# A nanobody against a bacterial nucleotidyl transferase domain

The site on this target poses a problem of mixed chemistry: along one helix, leucines and an isoleucine lie among charged and polar side chains. A binder has to cover the nonpolar patches while accommodating neighbours that are costly to remove from water. The target is a bacterial polymerase nucleotidyl transferase domain-containing protein, and the binder is a nanobody (VHH). Every structure and every binding outcome described here is computed, not measured.

Target sequence: MNIKTVKEYEYYRKNWRDYSNRLKSEVLKVLPDAEVYVFGSVVRGNTHPTSDIDVLIVSREFKNIKKRIETHAQLRLLFLDIPFEFHLITPEKLPFYKKMAKGAIVRV

Starting nanobody: EVQLVESGGGQVETGGSLRLSCQASGSISSLLLVAWFRQRPGKEREFVATIFSSGSSKTYGSSVKGRFTISRDNAKSTVYLQMNSLKPEDTAVYYCYALWGGRQSWGQGTQVTVSS

The predicted pose of the binder on its target:
Amino acid sequence: MNIKTVKEYEYYRKNWRDYSNRLKSEVLKVLPDAEVYVFGSVVRGNTHPTSDIDVLIVSREFKNIKKRIETHAQLRLLFLDIPFEFHLITPEKLPFYKKMAKGAIVRV
Amino acid sequence: EVQLVESGGGQVETGGSLRLSCQASGSISSLLLVAWFRQRPGKEREFVATIFSSGSSKTYGSSVKGRFTISRDNAKSTVYLQMNSLKPEDTAVYYCYALWGGRQSWGQGTQVTVSS
Repeated sequence: MNIKTVKEYEYYRKNWRDYSNRLKSEVLKVLPDAEVYVFGSVVRGNTHPTSDIDVLIVSREFKNIKKRIETHAQLRLLFLDIPFEFHLITPEKLPFYKKMAKGAIVRV
Repeated sequence: EVQLVESGGGQVETGGSLRLSCQASGSISSLLLVAWFRQRPGKEREFVATIFSSGSSKTYGSSVKGRFTISRDNAKSTVYLQMNSLKPEDTAVYYCYALWGGRQSWGQGTQVTVSS
């Protein structure tokens, strides 16, 4: 396992939109109706050196806990070196996340 | 702690085949998944294939889909990667990876070289 440097994490955070677009592409291959959002500090532009890219993936299929666990693991593997923090939720939880984000949320 | 040992790497011509093996020190049915990654010289590590412990779920990277097949033999605690129709761009060190209970293990890697 390779530990990423602060400089490498900074690069990923500055280019979060490109990486999030790649993530959306992979998600839609398995979950065609999914919605993908990025929220938090990368959207506000006030990241810390250890900040992750917070990603919200919304699908009704995540009611199934096995599907949620396997999807989370597969995305981690596909984006092993990218500091994503995945939040896999069902649609009814989306309003809570939008409220918490206070405008710092972007649909990918 | 699960230890992983890869084998089966080597040199092969374009269009050829190789089968990689990843033997685990414990039962592979107790893991969440076993996966293969590869790293070309000067490139970042790239996902190749996953097999989940359920045995029916398999996933492949787009550059290898249709050419590579991941499989498992629980009795031998071994996961295989059958690599067909090999291309020079498949040249890399191939790593076995296992995930269980929030823990992970990597093998030491096996070299695959595909000549023109």

Numbering is sequential along each chain and follows no antibody scheme. In the starting model, the target's Leu77 is surrounded by the binder's Leu33, Phe37, Phe47, Thr50 and Tyr97. The binder's Phe37 and Trp106 cover the target's Leu80, while CDR2 faces its Glu70 and Gln74. All substitutions are in the binder. Each mutant is made from, and compared with, the working design, meaning the best one so far.

## CDR2 beside the target's Gln74

T50I replaces a threonine that hydrogen-bonds to the target's Gln74 and rests against its Leu77. The mutant is predicted to bind much more weakly and is set aside. No reliable pose emerges. Isoleucine puts an ethyl group where the hydroxyl was, which may be too bulky or too nonpolar for this spot.

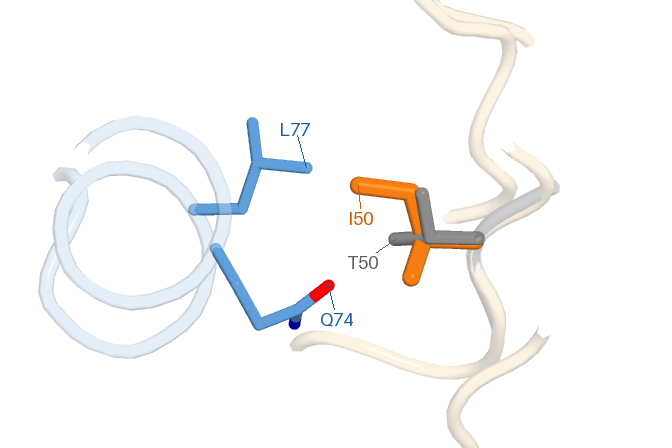
T50I laid onto the earlier design's pose near the target's Gln74 and Leu77, with the old side chain gray, the new one orange and target residues blue. Dashes in these pictures mark polar contacts in a single prediction; the text counts only contacts that most of the models share.

T59F changes another threonine, one that lies against the target's Gln74. This substitution is expected to enhance affinity, and the mutant becomes the working design. Phe59 keeps that contact and also reaches the target's Leu78, so the ring probably helps by covering more nonpolar surface. Elsewhere, the binder's Ala35 now meets Leu77 and its Phe52 meets Gln74, while Thr50 loses its hydrogen bond.

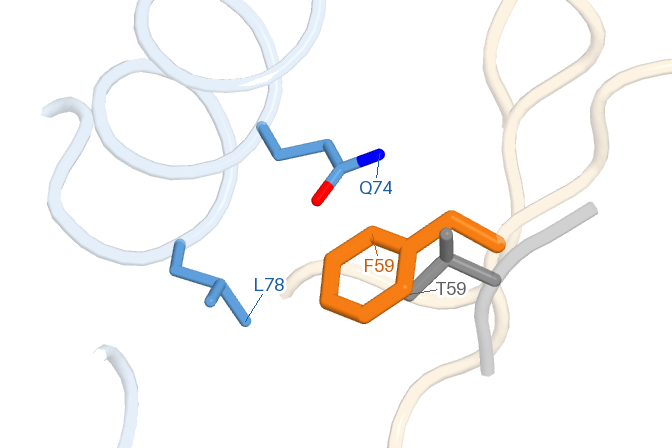
T59F with the target's Gln74 and Leu78.

## The binder's face along the helix

A35F enlarges the CDR1 alanine that touches the target's Leu77. Predicted binding is much weaker, so Ala35 stays. The nanobody adopts a different pose, with Phe35 against the target's His72 and Ala73. The original arrangement likely has no room for a ring here.

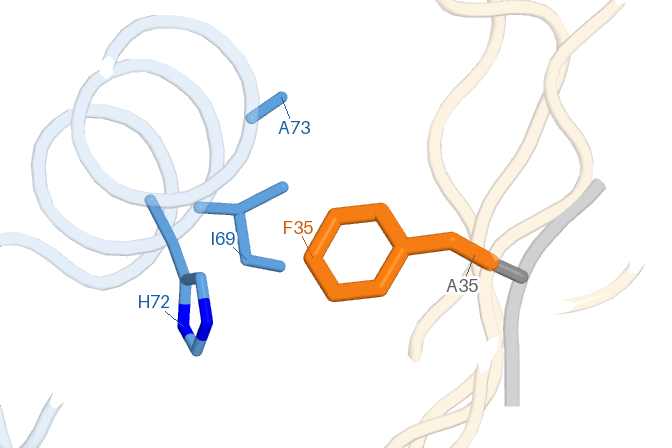
A35F, with the old binder laid onto the new pose, near the target's Ile69, His72 and Ala73.

F52E puts an acid in place of the CDR2 ring that spans the target's Glu70, Ala73 and Gln74. It is expected to reduce affinity sharply and is dropped. The model finds no dependable pose, plausibly because a broad contact is lost and a negative charge arrives beside Glu70.

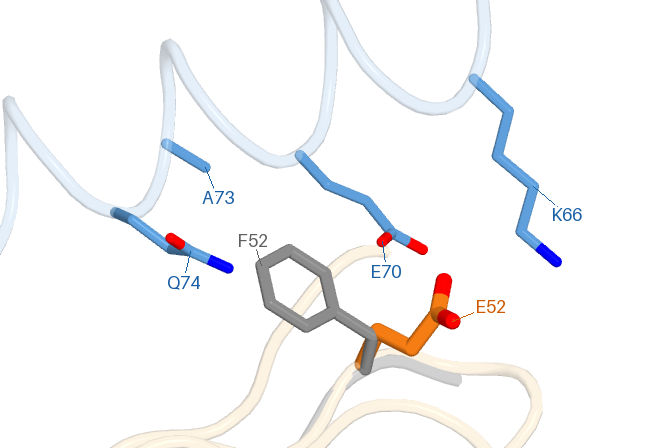
F52E laid onto the earlier design's pose, with the target's Lys66, Glu70, Ala73 and Gln74.

L33V and F52I together shorten a leucine on the target's Leu77 and replace that same ring. The pair is predicted to bind far more weakly, and neither is kept. The placement of the binder becomes uncertain. Both side chains shrink and branch near the backbone, which could loosen the fit, but this mutant cannot separate their effects.

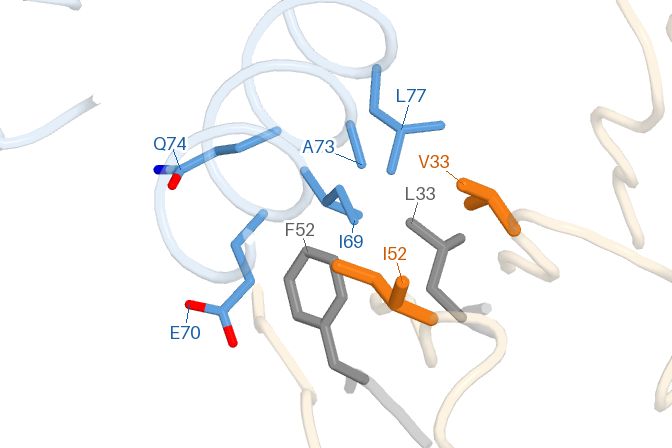
L33V and F52I with the target's Ile69, Glu70, Ala73, Gln74 and Leu77.

F52Y adds a hydroxyl to the ring lying over the target's Glu70, Ala73 and Gln74. A large drop in affinity is predicted, and Phe52 is retained. Again there is no trustworthy pose. Aromatic character alone appears insufficient, perhaps because the hydroxyl finds neither space nor a partner.

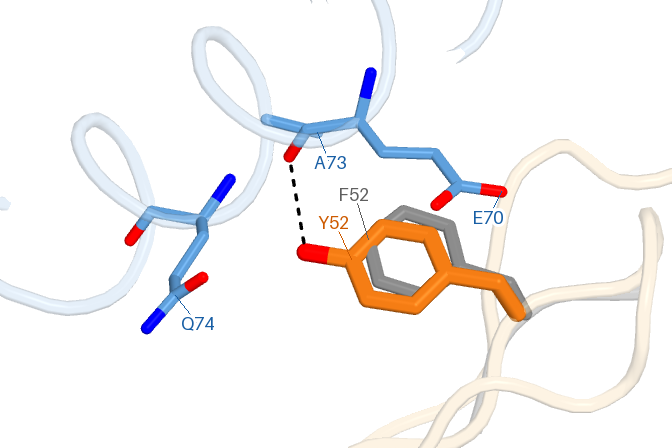
F52Y with the target's Glu70, Ala73 and Gln74.

T50I now comes in the Phe59 background, where Thr50 touches the target's Leu77 without bonding to Gln74. Here too the mutant is predicted to bind much more weakly and is discarded. It has no settled pose. With the hydrogen bond already absent, its loss cannot be the whole explanation, and crowding seems more likely.

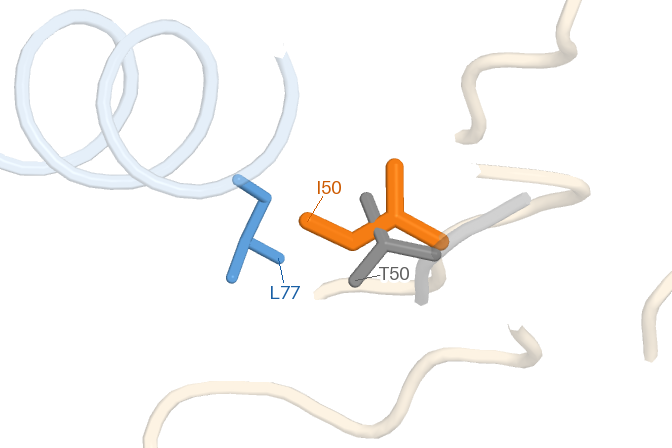
T50I with the target's Leu77.

## The charged rim and nearby nonpolar contacts

S54K lengthens a CDR2 serine that only grazes the target's Lys66 and Glu70. The substitution is expected to reduce affinity and is not adopted. Lys54 grazes the same two residues and forms no salt bridge. Any attraction to Glu70 may be offset by Lys66, though the contacts do not explain the loss.

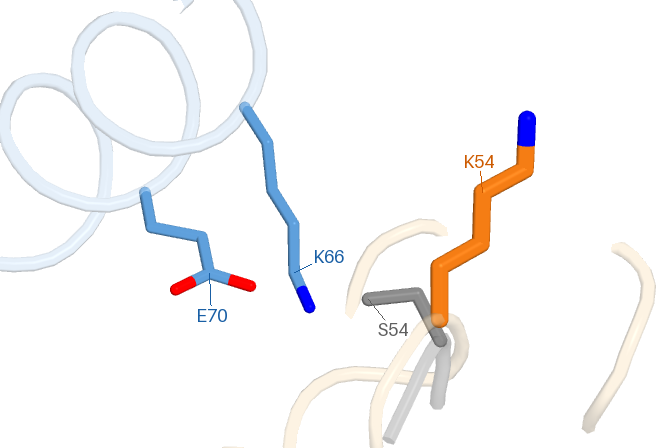
S54K with the target's Lys66 and Glu70.

S54D gives that serine the opposite charge, and F59L accompanies it, replacing the ring on the target's Gln74 and Leu78. Binding is predicted to be much weaker, so both are left behind. Asp54 lies against Lys66 and forms a salt bridge with it, but also sits near the like charge of Glu70. Leu59 touches Gln74 and misses Leu78. Either the repulsion or the lost coverage could outweigh the salt bridge.

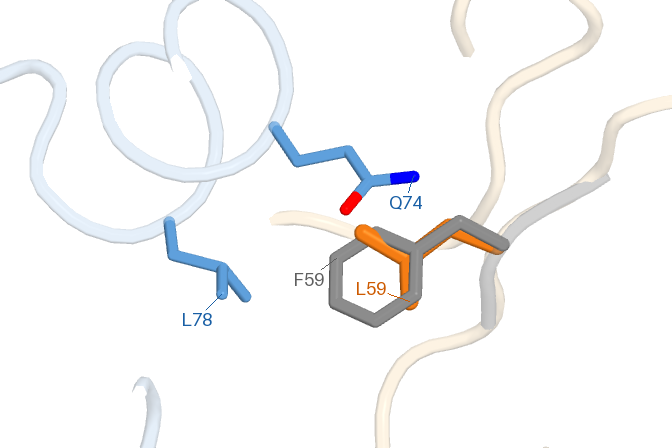
F59L with the target's Gln74 and Leu78.

L32V trims a CDR1 leucine that brushes the target's Ile69 and Ala73 in the working design. The mutant is predicted to bind more weakly, and Leu32 remains. Val32 makes no lasting contact, and the binder's Ala35 loses touch with Leu77. Valine is probably too short to reach this nonpolar patch.

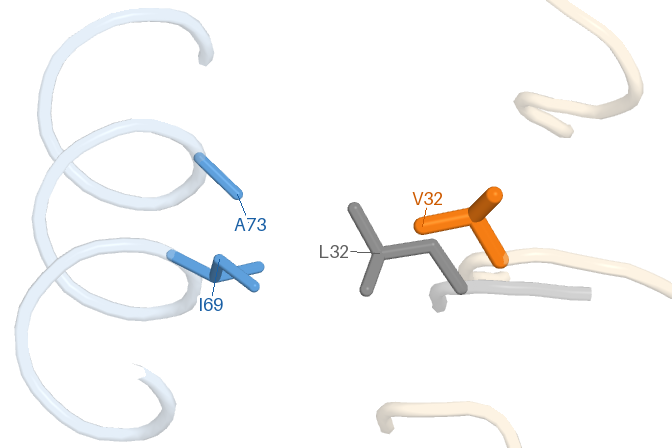
L32V with the target's Ile69 and Ala73.

## Across the target's Glu70, Gln74 and Leu78

T50A shrinks the threonine on the target's Leu77, while F59T returns the ring on Gln74 and Leu78 to its starting residue. Together they are expected to reduce affinity greatly, and neither carries forward. The model cannot place this binder with confidence. Reverting position 59 undoes an earlier gain, so the cost of Ala50 alone is unknown.

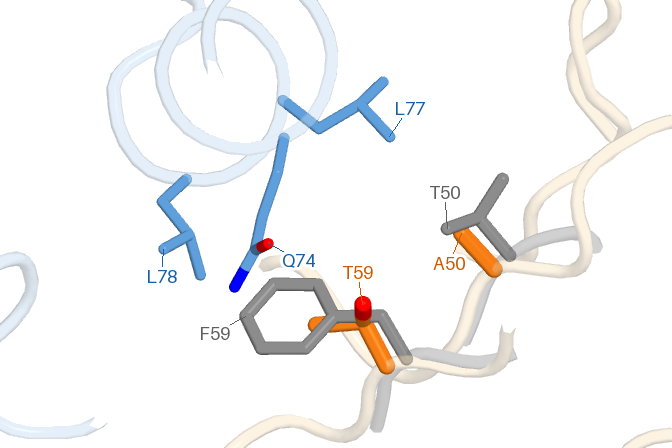
T50A and F59T with the target's Gln74, Leu77 and Leu78.

F52Q and F59I replace both CDR2 rings, which between them cover the target's Glu70, Ala73, Gln74 and Leu78. Much weaker binding is predicted, and the working design is unchanged. No convincing pose results, perhaps because neither replacement offers a broad, flat face to the helix.

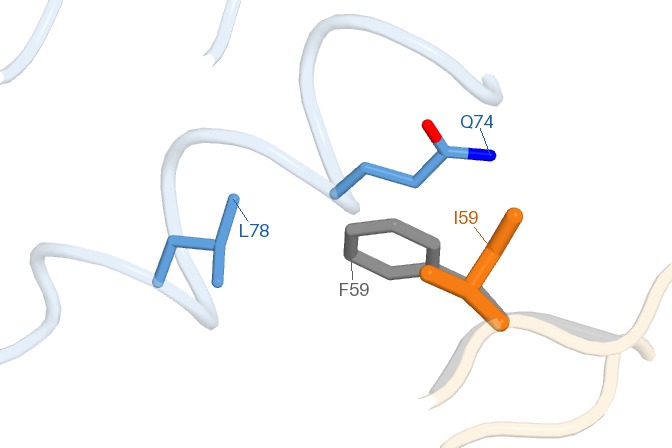
F59I laid onto the earlier design's pose, with the target's Gln74 and Leu78.

F52M swaps the ring over the target's Glu70, Ala73 and Gln74 for a flexible chain, and Q104L alters a CDR3 glutamine that skims its Leu80. This mutant is predicted to bind far more weakly and is not kept. Its pose is unresolved. The result fits the other replacements of Phe52, although Leu104 may contribute.

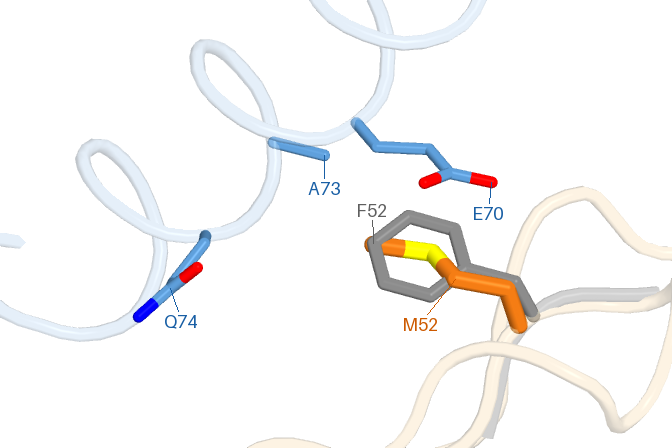
F52M with the target's Glu70, Ala73 and Gln74.

S57R changes a CDR2 serine in light contact with the target's Glu70, and F59T again removes the ring from Gln74 and Leu78. The expected effect is a large reduction in affinity, so the pair is dropped. Arg57 forms a salt bridge with Glu70 but approaches the target's positive Lys67, and Thr59 touches only Gln74. The binder's Thr50 and Ser54 gain hydrogen bonds to Gln74 and Glu70, respectively. Meanwhile its Phe52 loses Ala73 and Gln74, and its Ala35 loses Leu77. The polar gains seem not to repay the lost packing.

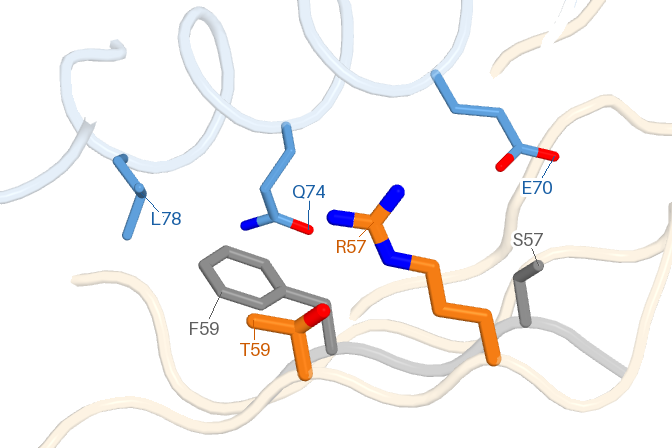
S57R and F59T with the target's Glu70, Gln74 and Leu78.

F52I, this time alone, replaces the ring across the target's Glu70, Ala73 and Gln74. The mutant is predicted to bind much more weakly, and Phe52 stays. Ile52 only grazes Glu70 and Ala73, and the binder's Phe59 slips off Leu78. This substitution is therefore costly even without L33V, and the ring at 52 may help seat the one at 59.

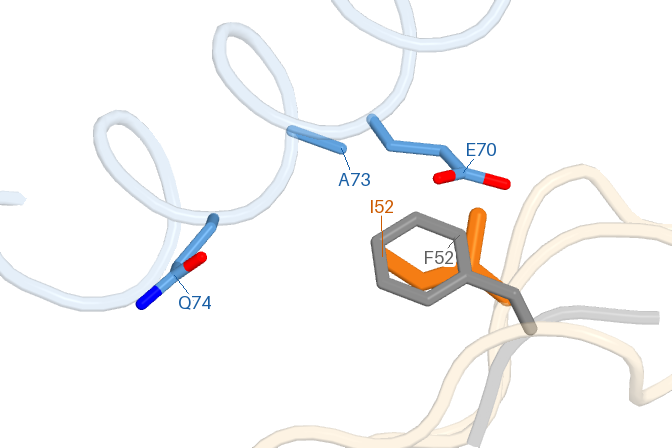
F52I with the target's Glu70, Ala73 and Gln74.

S57R, at the serine near the target's Glu70, is next paired with G102D, at a CDR3 glycine with no stable target contact. The combination is expected to reduce affinity and is set aside. Arg57 again bridges to Glu70 while lying near Lys67, Asp102 finds no steady partner, and the binder's Phe52 loses Gln74. The loss is smaller than with F59T, consistent with Phe59 being valuable, but Arg57 is isolated in neither mutant.

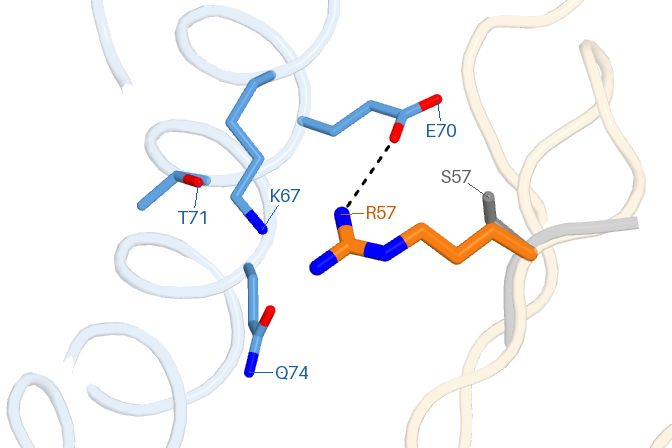
S57R with the target's Lys67, Glu70, Thr71 and Gln74.

## Near the target's Ile69 and Leu77

L32F enlarges the leucine that brushes the target's Ile69 and Ala73, and S56G strips a CDR2 serine with no lasting target contact. This mutant is predicted to bind more tightly and becomes the working design. Phe32 sits firmly against both residues, Gly56 still has no steady contact, and the binder's Ala35 leaves Leu77. A longer nonpolar reach would fit the opposite result with valine, but glycine may also ease the loop's shape, so neither earns sole credit.

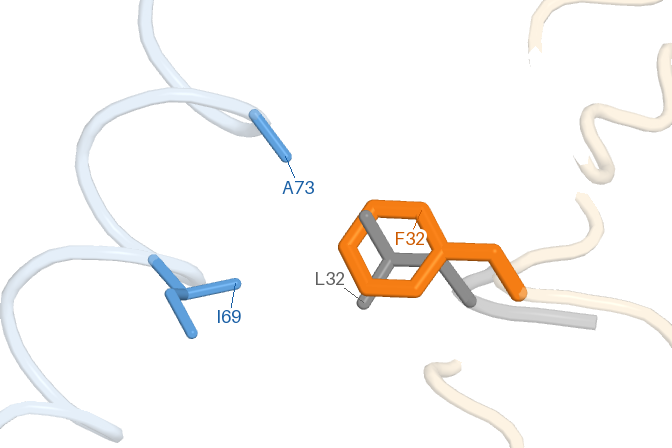
L32F with the target's Ile69 and Ala73.

Y97F removes the hydroxyl from a CDR3 tyrosine resting on the target's Leu77. Predicted affinity is essentially unchanged, and Tyr97 is retained. Phe97 keeps the contact, suggesting that the hydroxyl adds little. The binder's Glu44 is no longer close to the like charge of the target's Asp81, with no evident benefit.

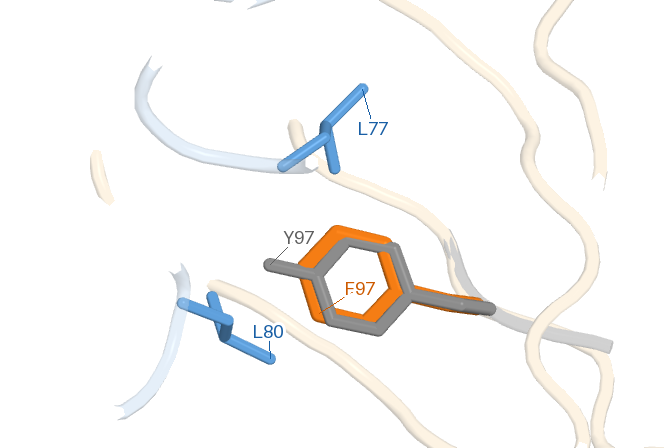
Y97F with the target's Leu77 and Leu80.

## The resulting complex

The best design carries L32F, S56G and T59F: EVQLVESGGGQVETGGSLRLSCQASGSISSLFLVAWFRQRPGKEREFVATIFSSGGSKFYGSSVKGRFTISRDNAKSTVYLQMNSLKPEDTAVYYCYALWGGRQSWGQGTQVTVSS

It is predicted to bind much more tightly than the starting nanobody, with moderate confidence in the modelled interface. That model also has hydrogen bonds from the binder's Arg45, Ser57 and Ser62 to the target's Asn2, Glu70 and Lys29, respectively.

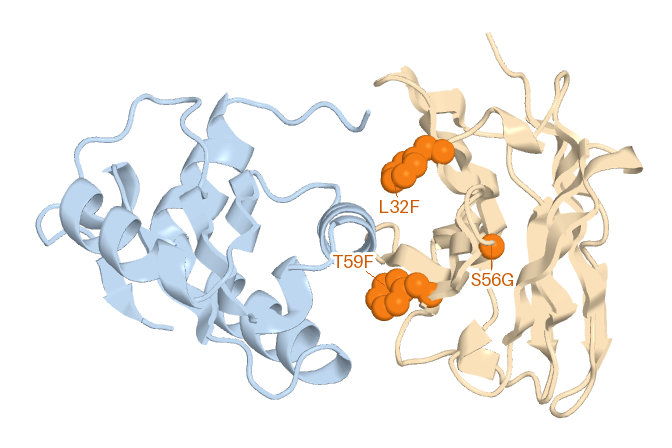
The whole final complex, with the target pale blue, the binder pale orange and side chains that differ from the start as orange spheres.

## What the target wants from a binder

The predictions favor close nonpolar packing along the helix. The target's Leu77, Leu78 and Leu80 form the core, met by the binder's Leu33, Phe37, Phe47, Thr50, Tyr97 and Trp106. Phenylalanine is favored at binder position 52, over Glu70, Ala73 and Gln74, and at 59, where it reaches Leu78. It also appears to suit position 32, over Ile69 and Ala73, although it was tested only alongside Gly56. Position 97 accepts tyrosine or phenylalanine.

The predictions argue against added bulk at Ala35 and Thr50, shorter side chains at 32 and 59, and every replacement tried for Phe52, even tyrosine. They also favor keeping small, neutral serines at 54 and 57. The target's Glu70 lies close to Lys66 and Lys67, so a charge that attracts one can repel another, and no mutant with a new salt bridge there is predicted to bind more tightly.